# A nanobody against a Frondihabitans immunity protein

A phenylalanine on a helix is the lone aromatic residue in this site on Immunity protein 8 of a polymorphic toxin system, from an unclassified Frondihabitans. Nearby lie further helical surface, a strand and a loop.

Target sequence: MTSQWTVQRFFDEIVPSAVLPAIATLLTPSERASVRIRIVDWEGADVSGETPIGENELMLEVTVLGEACGQYLFAPESVEEFERRFYNGLQDFISESTFGWGQLRGPVLPLSLDES

Starting nanobody (VHH): QVQLVESGGGLAKPGGSLRLSCVATGTGFSIYIAGWYRQAPGKDRELVAEIDNDGTTNYADSVKGRFTISRDDAKNAVYLQMSDLKSEDTAVYYCNILLIIRSRSRRPVDAYWGQGTRVTVSS

Co-folded model of the target and the binder:
């Protein structure tokens, strides 16, 4: 992702292709029924859809059953790199959550770019 | 303001059919994943069927081959066609829709529940 990406474009293109599929894979239907997704700045404030990702320190916040995790939005970062990082971060969050404590869900993805 | 309006429930005999509808009112959103859940007296709410944005479906084992979930994105609607109804299908049915809200940046993805529609299957 680069400075040409806005928050709105991220929600139009990346959330449906990378974020929501990970949620569908790793969360049960009941857990998915509680999901909320926001993008916030590093101070936790909501940001507008016009906000450029590459020029701002932004976090993707995912809430499941009232518990939240955050994933920083880096620029530059490829969509594939973000997808892997988000998936792994969501697995870790679930294992630390009240609803998924100690569970390792789905396949474990390699973090090394040498394997891609 | 997004609201889910459910309809189509009622009384049916075993072997009968009903069609449930769930319409999301408002503008500035799209449906990502939608599903039907049910809660029988004294039981927890359970998934019945869900459909994602590419049309992939998932069904509870107890309803496979009898129920069909579908969606009409032009109408912001989700449907559950129930056939070969059984007494164990008696429950309150709820739709749940995960929406992408494009015009409201503070909560661009959020899940919504309907109020429920009762289905009773009795001989």
């Amino acid at each position: 992702m680069t400075s040409q990406w806005t928050v709105q474009r991220f929600f139009d293109e990346i959330v449906p292709s990378a974020v929501l599929p990970a949620i569908a894979t790793l969360l049960t239907p009941s857990e998915r029924a509680s999901v909320r997704i926001r993008i916030v700045d590093w101070e936790g404030a909501d940001v507008s859809g016009e906000t450029p990702i590459g020029e701002n320190e932004l976090m993707l916040e995912v809430t499941v059953l009232g518990e939240a995790c955050g994933q920083y939005l880096f620029a530059p970062e490829s969509v594939e790199e973000f997808e892997r990082r988000f998936y792994n971060g969501l697995q870790d969050f679930i294992s630390e959550s009240t609803f998924g404590w100690g569970q390792l869900r789905g396949p474990v993805l390699p973090l090394s770019l040498d394997e891609s | 303001q997004v609201q889910l309006v459910e309809s189509g429930g009622g009384l049916a005999k075993p072997g009968g059919s009903l069609r449930l509808s769930c319409v999301a009112t408002g503008t500035g959103f799209s449906i990502y994943i939608a599903g039907w859940y049910r809660q029988a007296p004294g039981k927890d709410r359970e998934l019945v069927a869900e459909i994602d944005n590419d049309g992939t479906t998932n069904y509870a084992d107890s309803v496979k081959g009898r129920f069909t979930i579908s969606r009409d994105d032009a109408k912001n609607a989700v449907y559950l066609q129930m056939s070969d109804l059984k007494s164990e299908d008696t429950a309150v049915y709820y739709c749940n829709i995960l929406l992408i809200i494009r015009s409201r940046s503070r909560r661009p993805v959020d899940a919504y529940w309907g109020q429920g529609t009762r289905v009773t299957v009795s001989s």

All structures and outcomes here are computed, and experiments might show otherwise. Numbering is sequential along each chain, not by an antibody scheme. Residues belong to the binder unless marked as the target's.

## 1. Positions 102, 105 and 108

The first mutant changes CDR3: R to H at position 102, S to G at position 105 and P to F at position 108. R102 grazes target Q8, S105 brushes target V47, S48 and G49, and P108 rests against target F11 and I37.

The mutations make predicted binding much stronger, and this mutant becomes the current lead. H102 has no steady partner, F108 makes only light contacts, and G105 forms a backbone hydrogen bond with target G49. R107 leaves the like charge of target R36 to lie against target Q8 and F11 and pair with target D12. Glycine's flexibility may let the loop resettle, though no mutation can be credited alone.

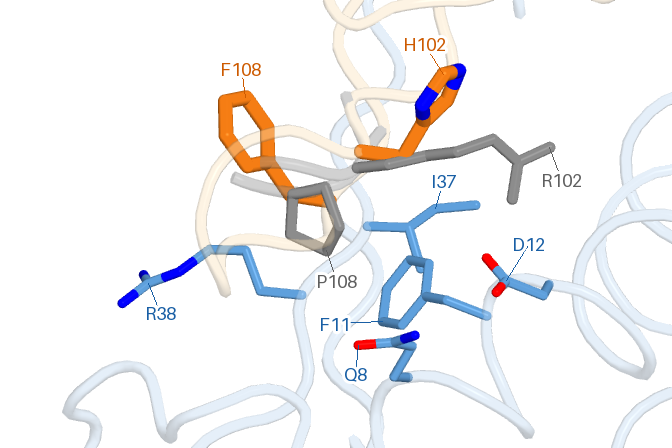
P to F at position 108 and R to H at position 102, old side chains gray and new orange, with target Q8, F11, D12, I37 and R38 in blue. Dashes in these pictures mark polar contacts in a single prediction; the text follows the consensus of the predictions, so the two can differ.

## 2. Positions 32 and 110

Y to N at position 32, in CDR1, accompanies D to E at position 110, in CDR3. The old residues lie against target L20 and R36, respectively.

The variant shows essentially unchanged predicted binding and is not kept. N32 still meets target L20, while E110 skims target V35 and R36. The aromatic ring at 32 appears dispensable.

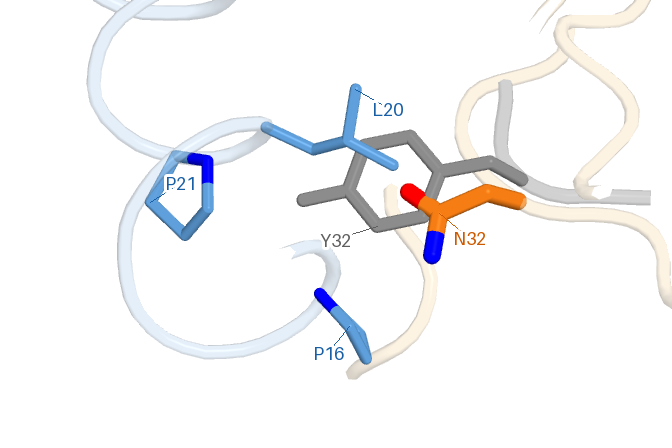
Y to N at position 32, with target P16, L20 and P21.

## 3. Positions 107 and 109

This mutant carries R to L at position 107 and V to E at position 109. R107 engages target Q8, F11 and D12, while V109 rests on target I37, their backbones hydrogen-bonded.

The binder is predicted to be far looser than the current lead, and no reliable complex emerges. A plausible cause is the cost of stripping water from glutamate at a hydrophobic contact.

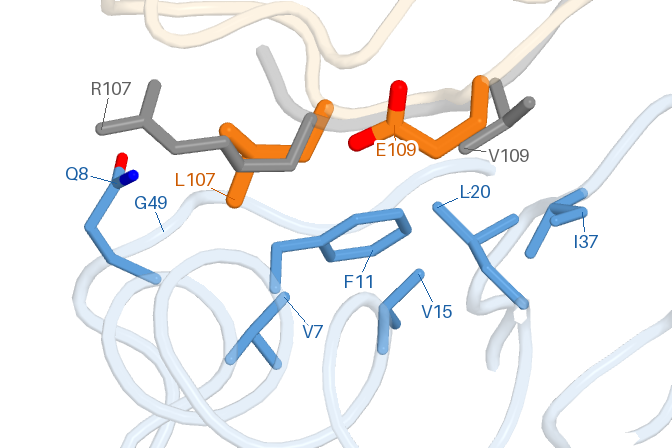
R to L at position 107 and V to E at position 109, with target Q8, F11 and I37.

## 4. Positions 107 and 111

R to E at position 107 joins A to R at position 111. R107 pairs with target D12. A111, also in CDR3, sits against target A33 and S34 and shares a backbone hydrogen bond with target V35.

In the computed assessment, the mutant falls far short of the current lead, and its placement is uncertain. Glutamate may repel target D12, and arginine may not fit where alanine does.

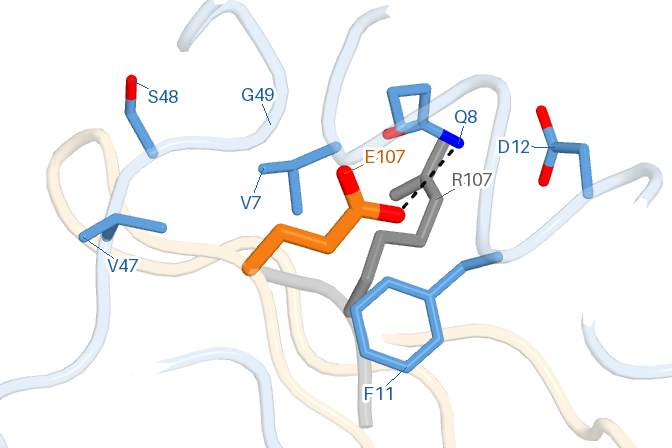
R to E at position 107, with target Q8, F11 and D12.

## 5. Positions 50 and 110

The mutations are E to K at position 50, in CDR2, and D to Y at position 110. E50 forms a salt bridge with target R32, and D110 contacts target R36.

Together they make predicted binding much weaker. The nanobody docks differently, with K50 pairing with target E81 and Y110 against target M59. Reversing the charge opposite target R32 probably disfavors the original arrangement.

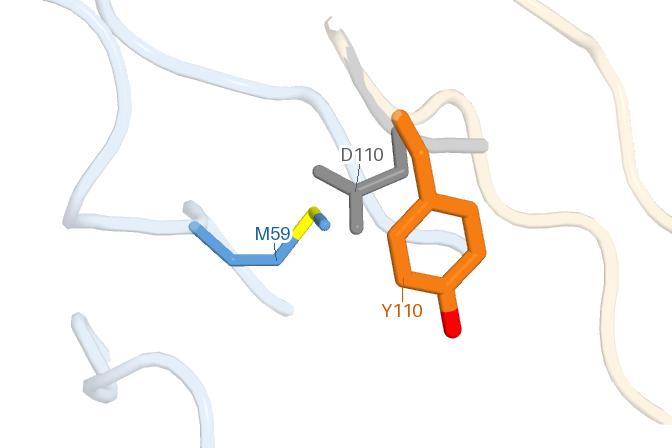
D to Y at position 110, with target M59 and the old binder laid onto the new pose.

## 6. Positions 50 and 105

E to I at position 50 comes with G to F at position 105, replacing the partners of target R32 and G49, respectively.

This variant shows far poorer modelled binding. I50 contacts target P29 in place of the salt bridge, and F105 only brushes the target loop, without the backbone hydrogen bond. Either loss could be responsible.

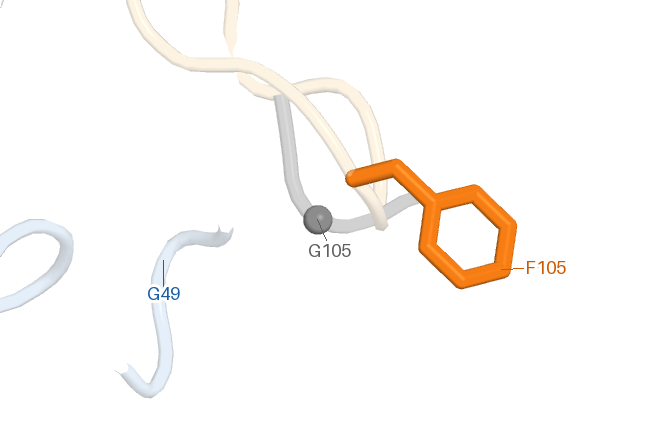
G to F at position 105, with target G49.

## 7. Positions 32, 98 and 109

This mutant combines Y to R at position 32, L to I at position 98 in CDR3, and V to H at position 109. The old side chains cover target L20, V35 and I37, respectively.

The prediction is a much looser binder than the current lead, with no dependable docking. Altering the shape or polarity of these hydrophobic contacts together probably spoils their fit.

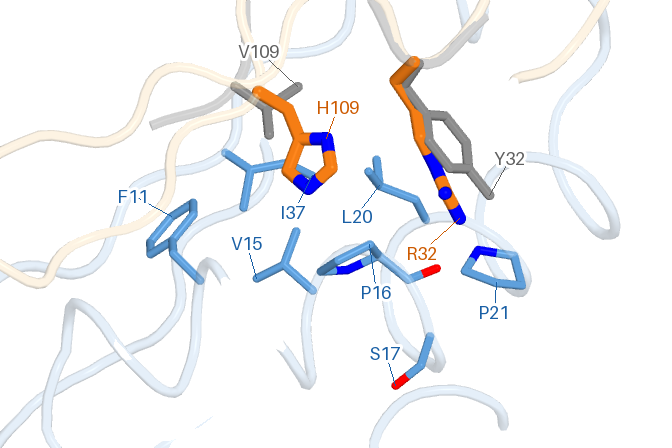
V to H at position 109 and Y to R at position 32, laid onto the earlier pose, with target F11, L20 and I37.

## 8. Positions 108 and 110

F to W at position 108 is paired with D to N at position 110. F108 lightly touches target F11, I37 and R38, and D110 lies against target R36.

As modelled, the mutant performs like the current lead, which stays. W108 keeps the same glancing contacts, and N110 grazes target V35 and R36. The larger ring seems to add little, and the charge at 110 seems unnecessary.

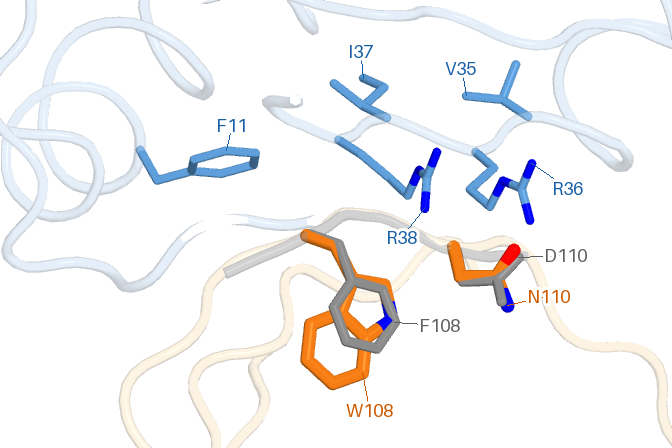
F to W at position 108 and D to N at position 110, with target F11, R36 and R38.

## 9. Positions 32 and 108

Here the mutations are Y to D at position 32 and F to H at position 108. Y32 leans on target L20, while F108 skims target F11, I37 and R38.

The pair makes predicted binding weaker. D32 still contacts target L20, and H108 settles against target R38, so the contacts do not explain the decline. Added polarity near hydrophobic surface may be costly.

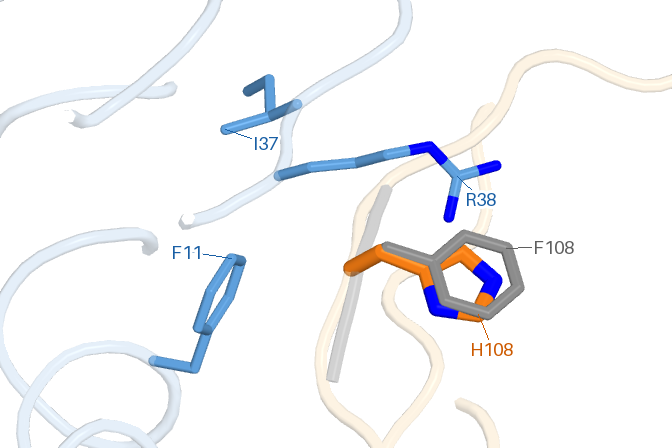
F to H at position 108, with target F11, I37 and R38.

## 10. Positions 32 and 98

Y to R at position 32 and L to S at position 98 replace the side chains covering target L20 and V35.

The variant shows much poorer computed binding and cannot be placed with confidence. Serine is probably too small and polar to replace leucine, although the arginine may also contribute.

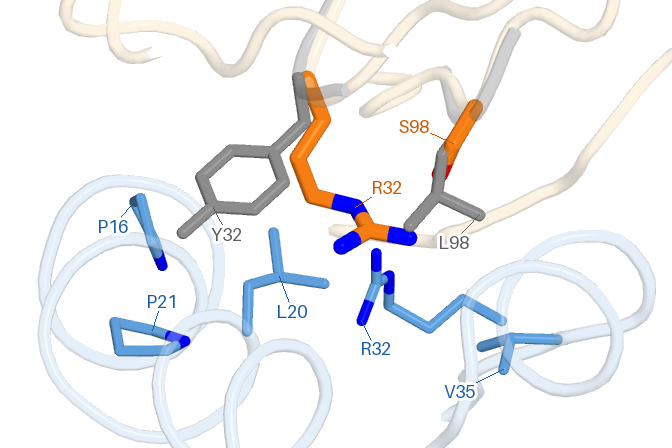
Y to R at position 32 and L to S at position 98, laid onto the earlier pose, with target L20 and V35.

## 11. Positions 96 and 98

This CDR3 mutant has N to M at position 96 and L to D at position 98. N96 touches target A33 and hydrogen-bonds to its backbone, and L98 meets target V35.

Binding is expected to be far looser than the current lead's, and the geometry is unresolved. Methionine cannot reproduce asparagine's hydrogen bond, and aspartate brings charge to a nonpolar contact. Both may matter.

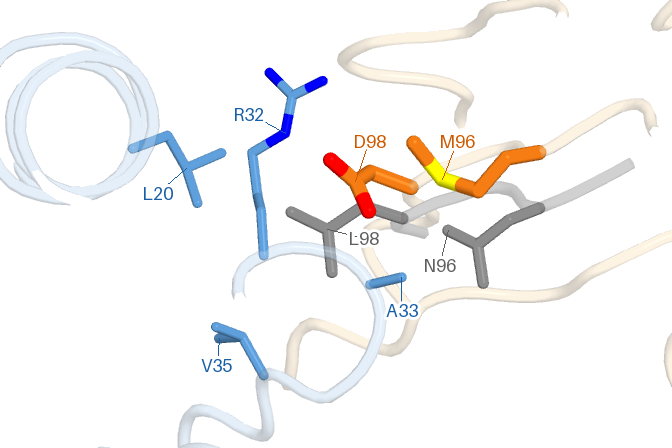
L to D at position 98 and N to M at position 96, with target A33 and V35.

## 12. Positions 33, 107 and 109

I to P at position 33, in CDR1, joins R to Q at position 107 and V to T at position 109. I33 grazes target A24 and R32, R107 engages target Q8, F11 and D12, and V109 holds target I37.

The modelled mutant greatly underperforms the current lead, with no trustworthy orientation. Threonine keeps valine's shape but adds a hydroxyl, and proline may distort the backbone. Their effects cannot be separated from the glutamine's.

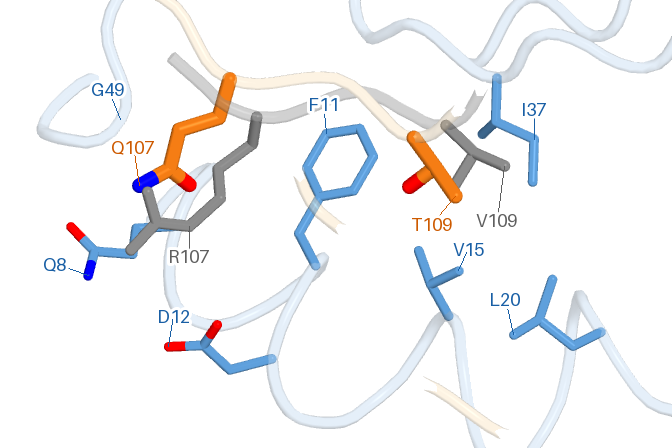
V to T at position 109 and R to Q at position 107, with target F11, D12 and I37.

## 13. Positions 107, 109 and 110

The mutations are R to E at position 107, V to N at position 109 and D to R at position 110. The old residues' partners include target D12, I37 and R36, respectively.

These changes make predicted binding far weaker, leaving no credible complex. In the lead's geometry, they would set like charges near target D12 and R36 and an amide against target I37, all plausible penalties.

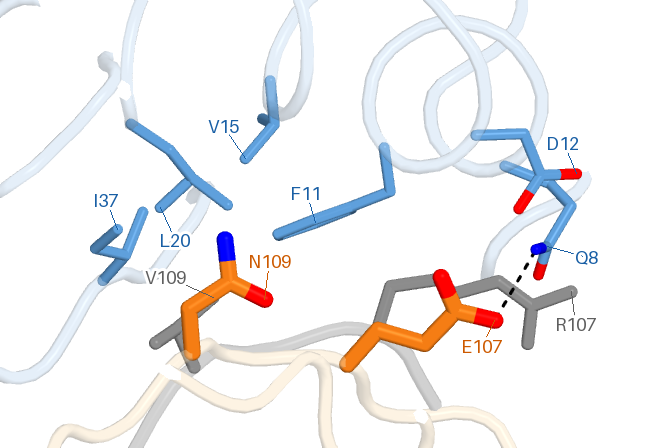
V to N at position 109 and R to E at position 107, with target F11, D12 and I37.

## 14. Positions 107, 109 and 111

This mutant carries R to Q at position 107, V to Q at position 109 and A to G at position 111. R107 lies on the helix bearing target F11, while V109 and A111 bond to the backbones of target I37 and V35.

It shows much poorer predicted binding, with no well-defined placement. Backbone bonds remain chemically possible, but they may need support from snug nonpolar side chains.

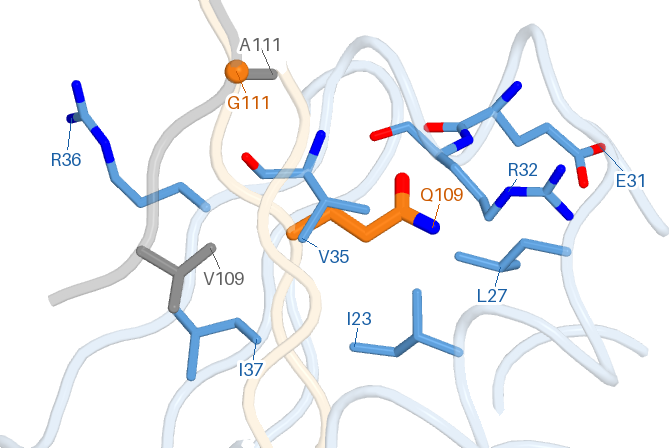
V to Q at position 109 and A to G at position 111, laid onto the earlier pose, with target V35, R36 and I37.

## 15. Positions 55 and 107

G to R at position 55, in CDR2, accompanies R to Y at position 107. G55 has no steady target contact, whereas R107 rests on target Q8 and F11 and pairs with target D12.

The binder is predicted to be tighter than the current lead and replaces it. Y107 gives up the salt bridge, hydrogen-bonds to target Q8 and lies against target Q8, F11 and G49. A ring with a polar tip seems to suit this mixed surface. R55 finds no steady partner, though an indirect contribution is possible.

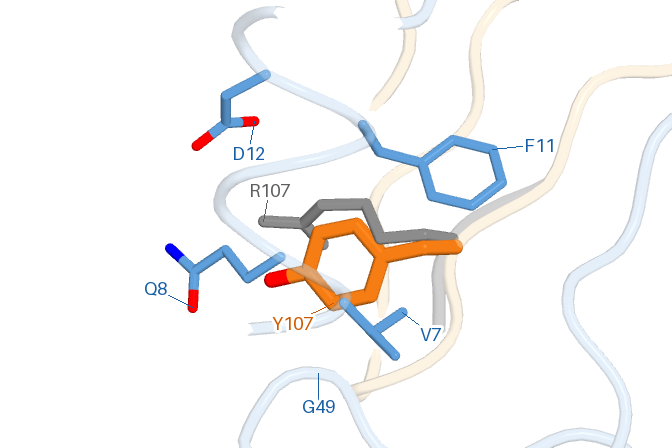
R to Y at position 107, with target Q8, F11, D12 and G49.

## 16. Positions 98 and 106

L to E at position 98 comes with R to K at position 106. L98 covers target V35, and R106, in CDR3, forms a salt bridge with target D46.

By prediction, the mutant trails the current lead by a wide margin, and its docking is uncertain. Since lysine preserves the positive charge, glutamate at a hydrophobic contact is the likelier cause.

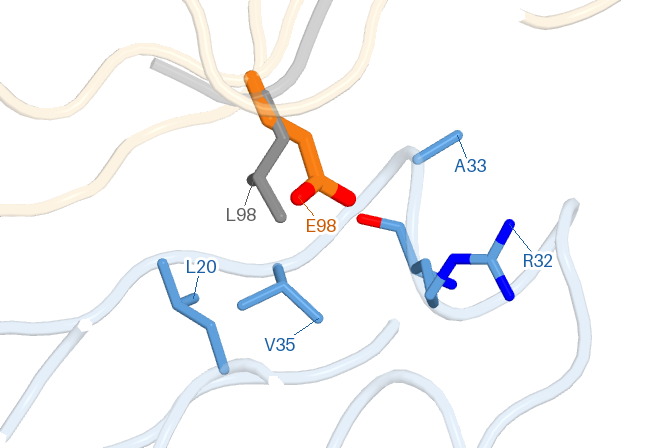
L to E at position 98, with target L20, A33 and V35.

## 17. Positions 99 and 110

This CDR3 mutant has L to A at position 99 and D to A at position 110. L99 makes no steady target contact, and in the current lead D110 forms a salt bridge with target R36.

The mutations make predicted binding stronger, and both are kept. A99 has no steady partner either, and A110 only brushes target V35 and R36. However, I100 gains contact with target V15 and P16, and F108 with target R38. The smaller side chains may let CDR3 settle closer, outweighing the lost salt bridge.

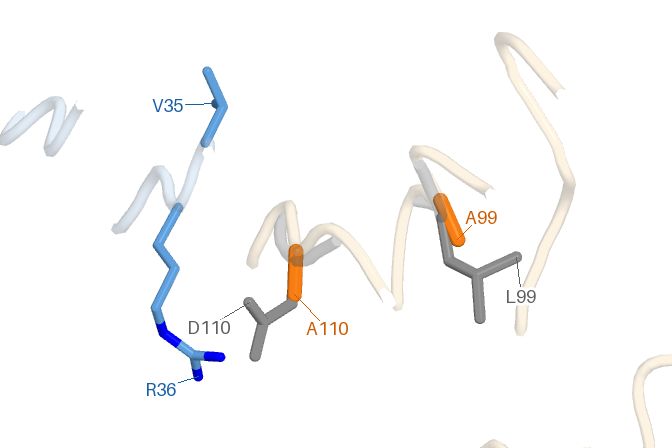
D to A at position 110 and L to A at position 99, with target V35 and R36.

## What the target asks of a binder

The best design combines the mutations of mutants 1, 15 and 17. It is predicted to bind far better than the start, through a confidently modelled interface.

Final sequence: QVQLVESGGGLAKPGGSLRLSCVATGTGFSIYIAGWYRQAPGKDRELVAEIDNDRTTNYADSVKGRFTISRDDAKNAVYLQMSDLKSEDTAVYYCNILAIIHSRGRYFVAAYWGQGTRVTVSS

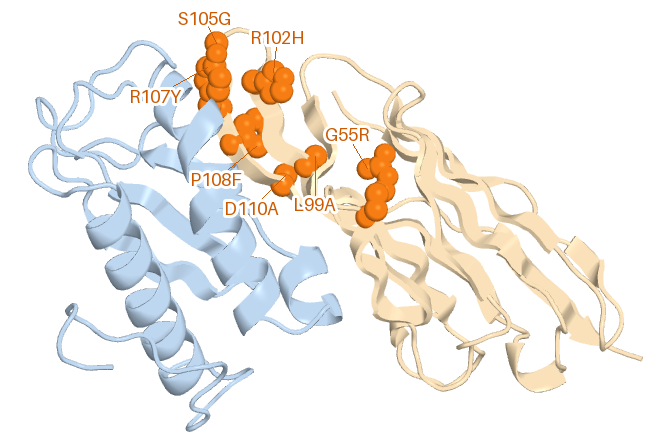
The final complex, target pale blue and binder pale orange, with side chains that differ from the start as orange spheres.

The predictions favor a CDR3 that pairs its backbone with target V35 and I37, using small A111 and nonpolar V109. Hydrophobic L98 and I100, together with Y32, cover target V35, V15, P16 and L20. Tyrosine suits position 107 beside target Q8 and F11, glycine suits 105, and either phenylalanine or tryptophan serves at 108. Position 110 needs no charge, and alanines at 99 and 110 are favored together.

Around this core, the favored design keeps salt bridges from E50 to target R32 and from R106 to target D46. N96 and framework W113 hydrogen-bond to the backbone of target A33, while framework Y37 and L47 meet target P29.

The predictions argue against polar or charged residues at 98 and 109, charge at 32, an acid at 107, and replacing E50 or A111. Each caution is an inference from mutants bearing more than one change.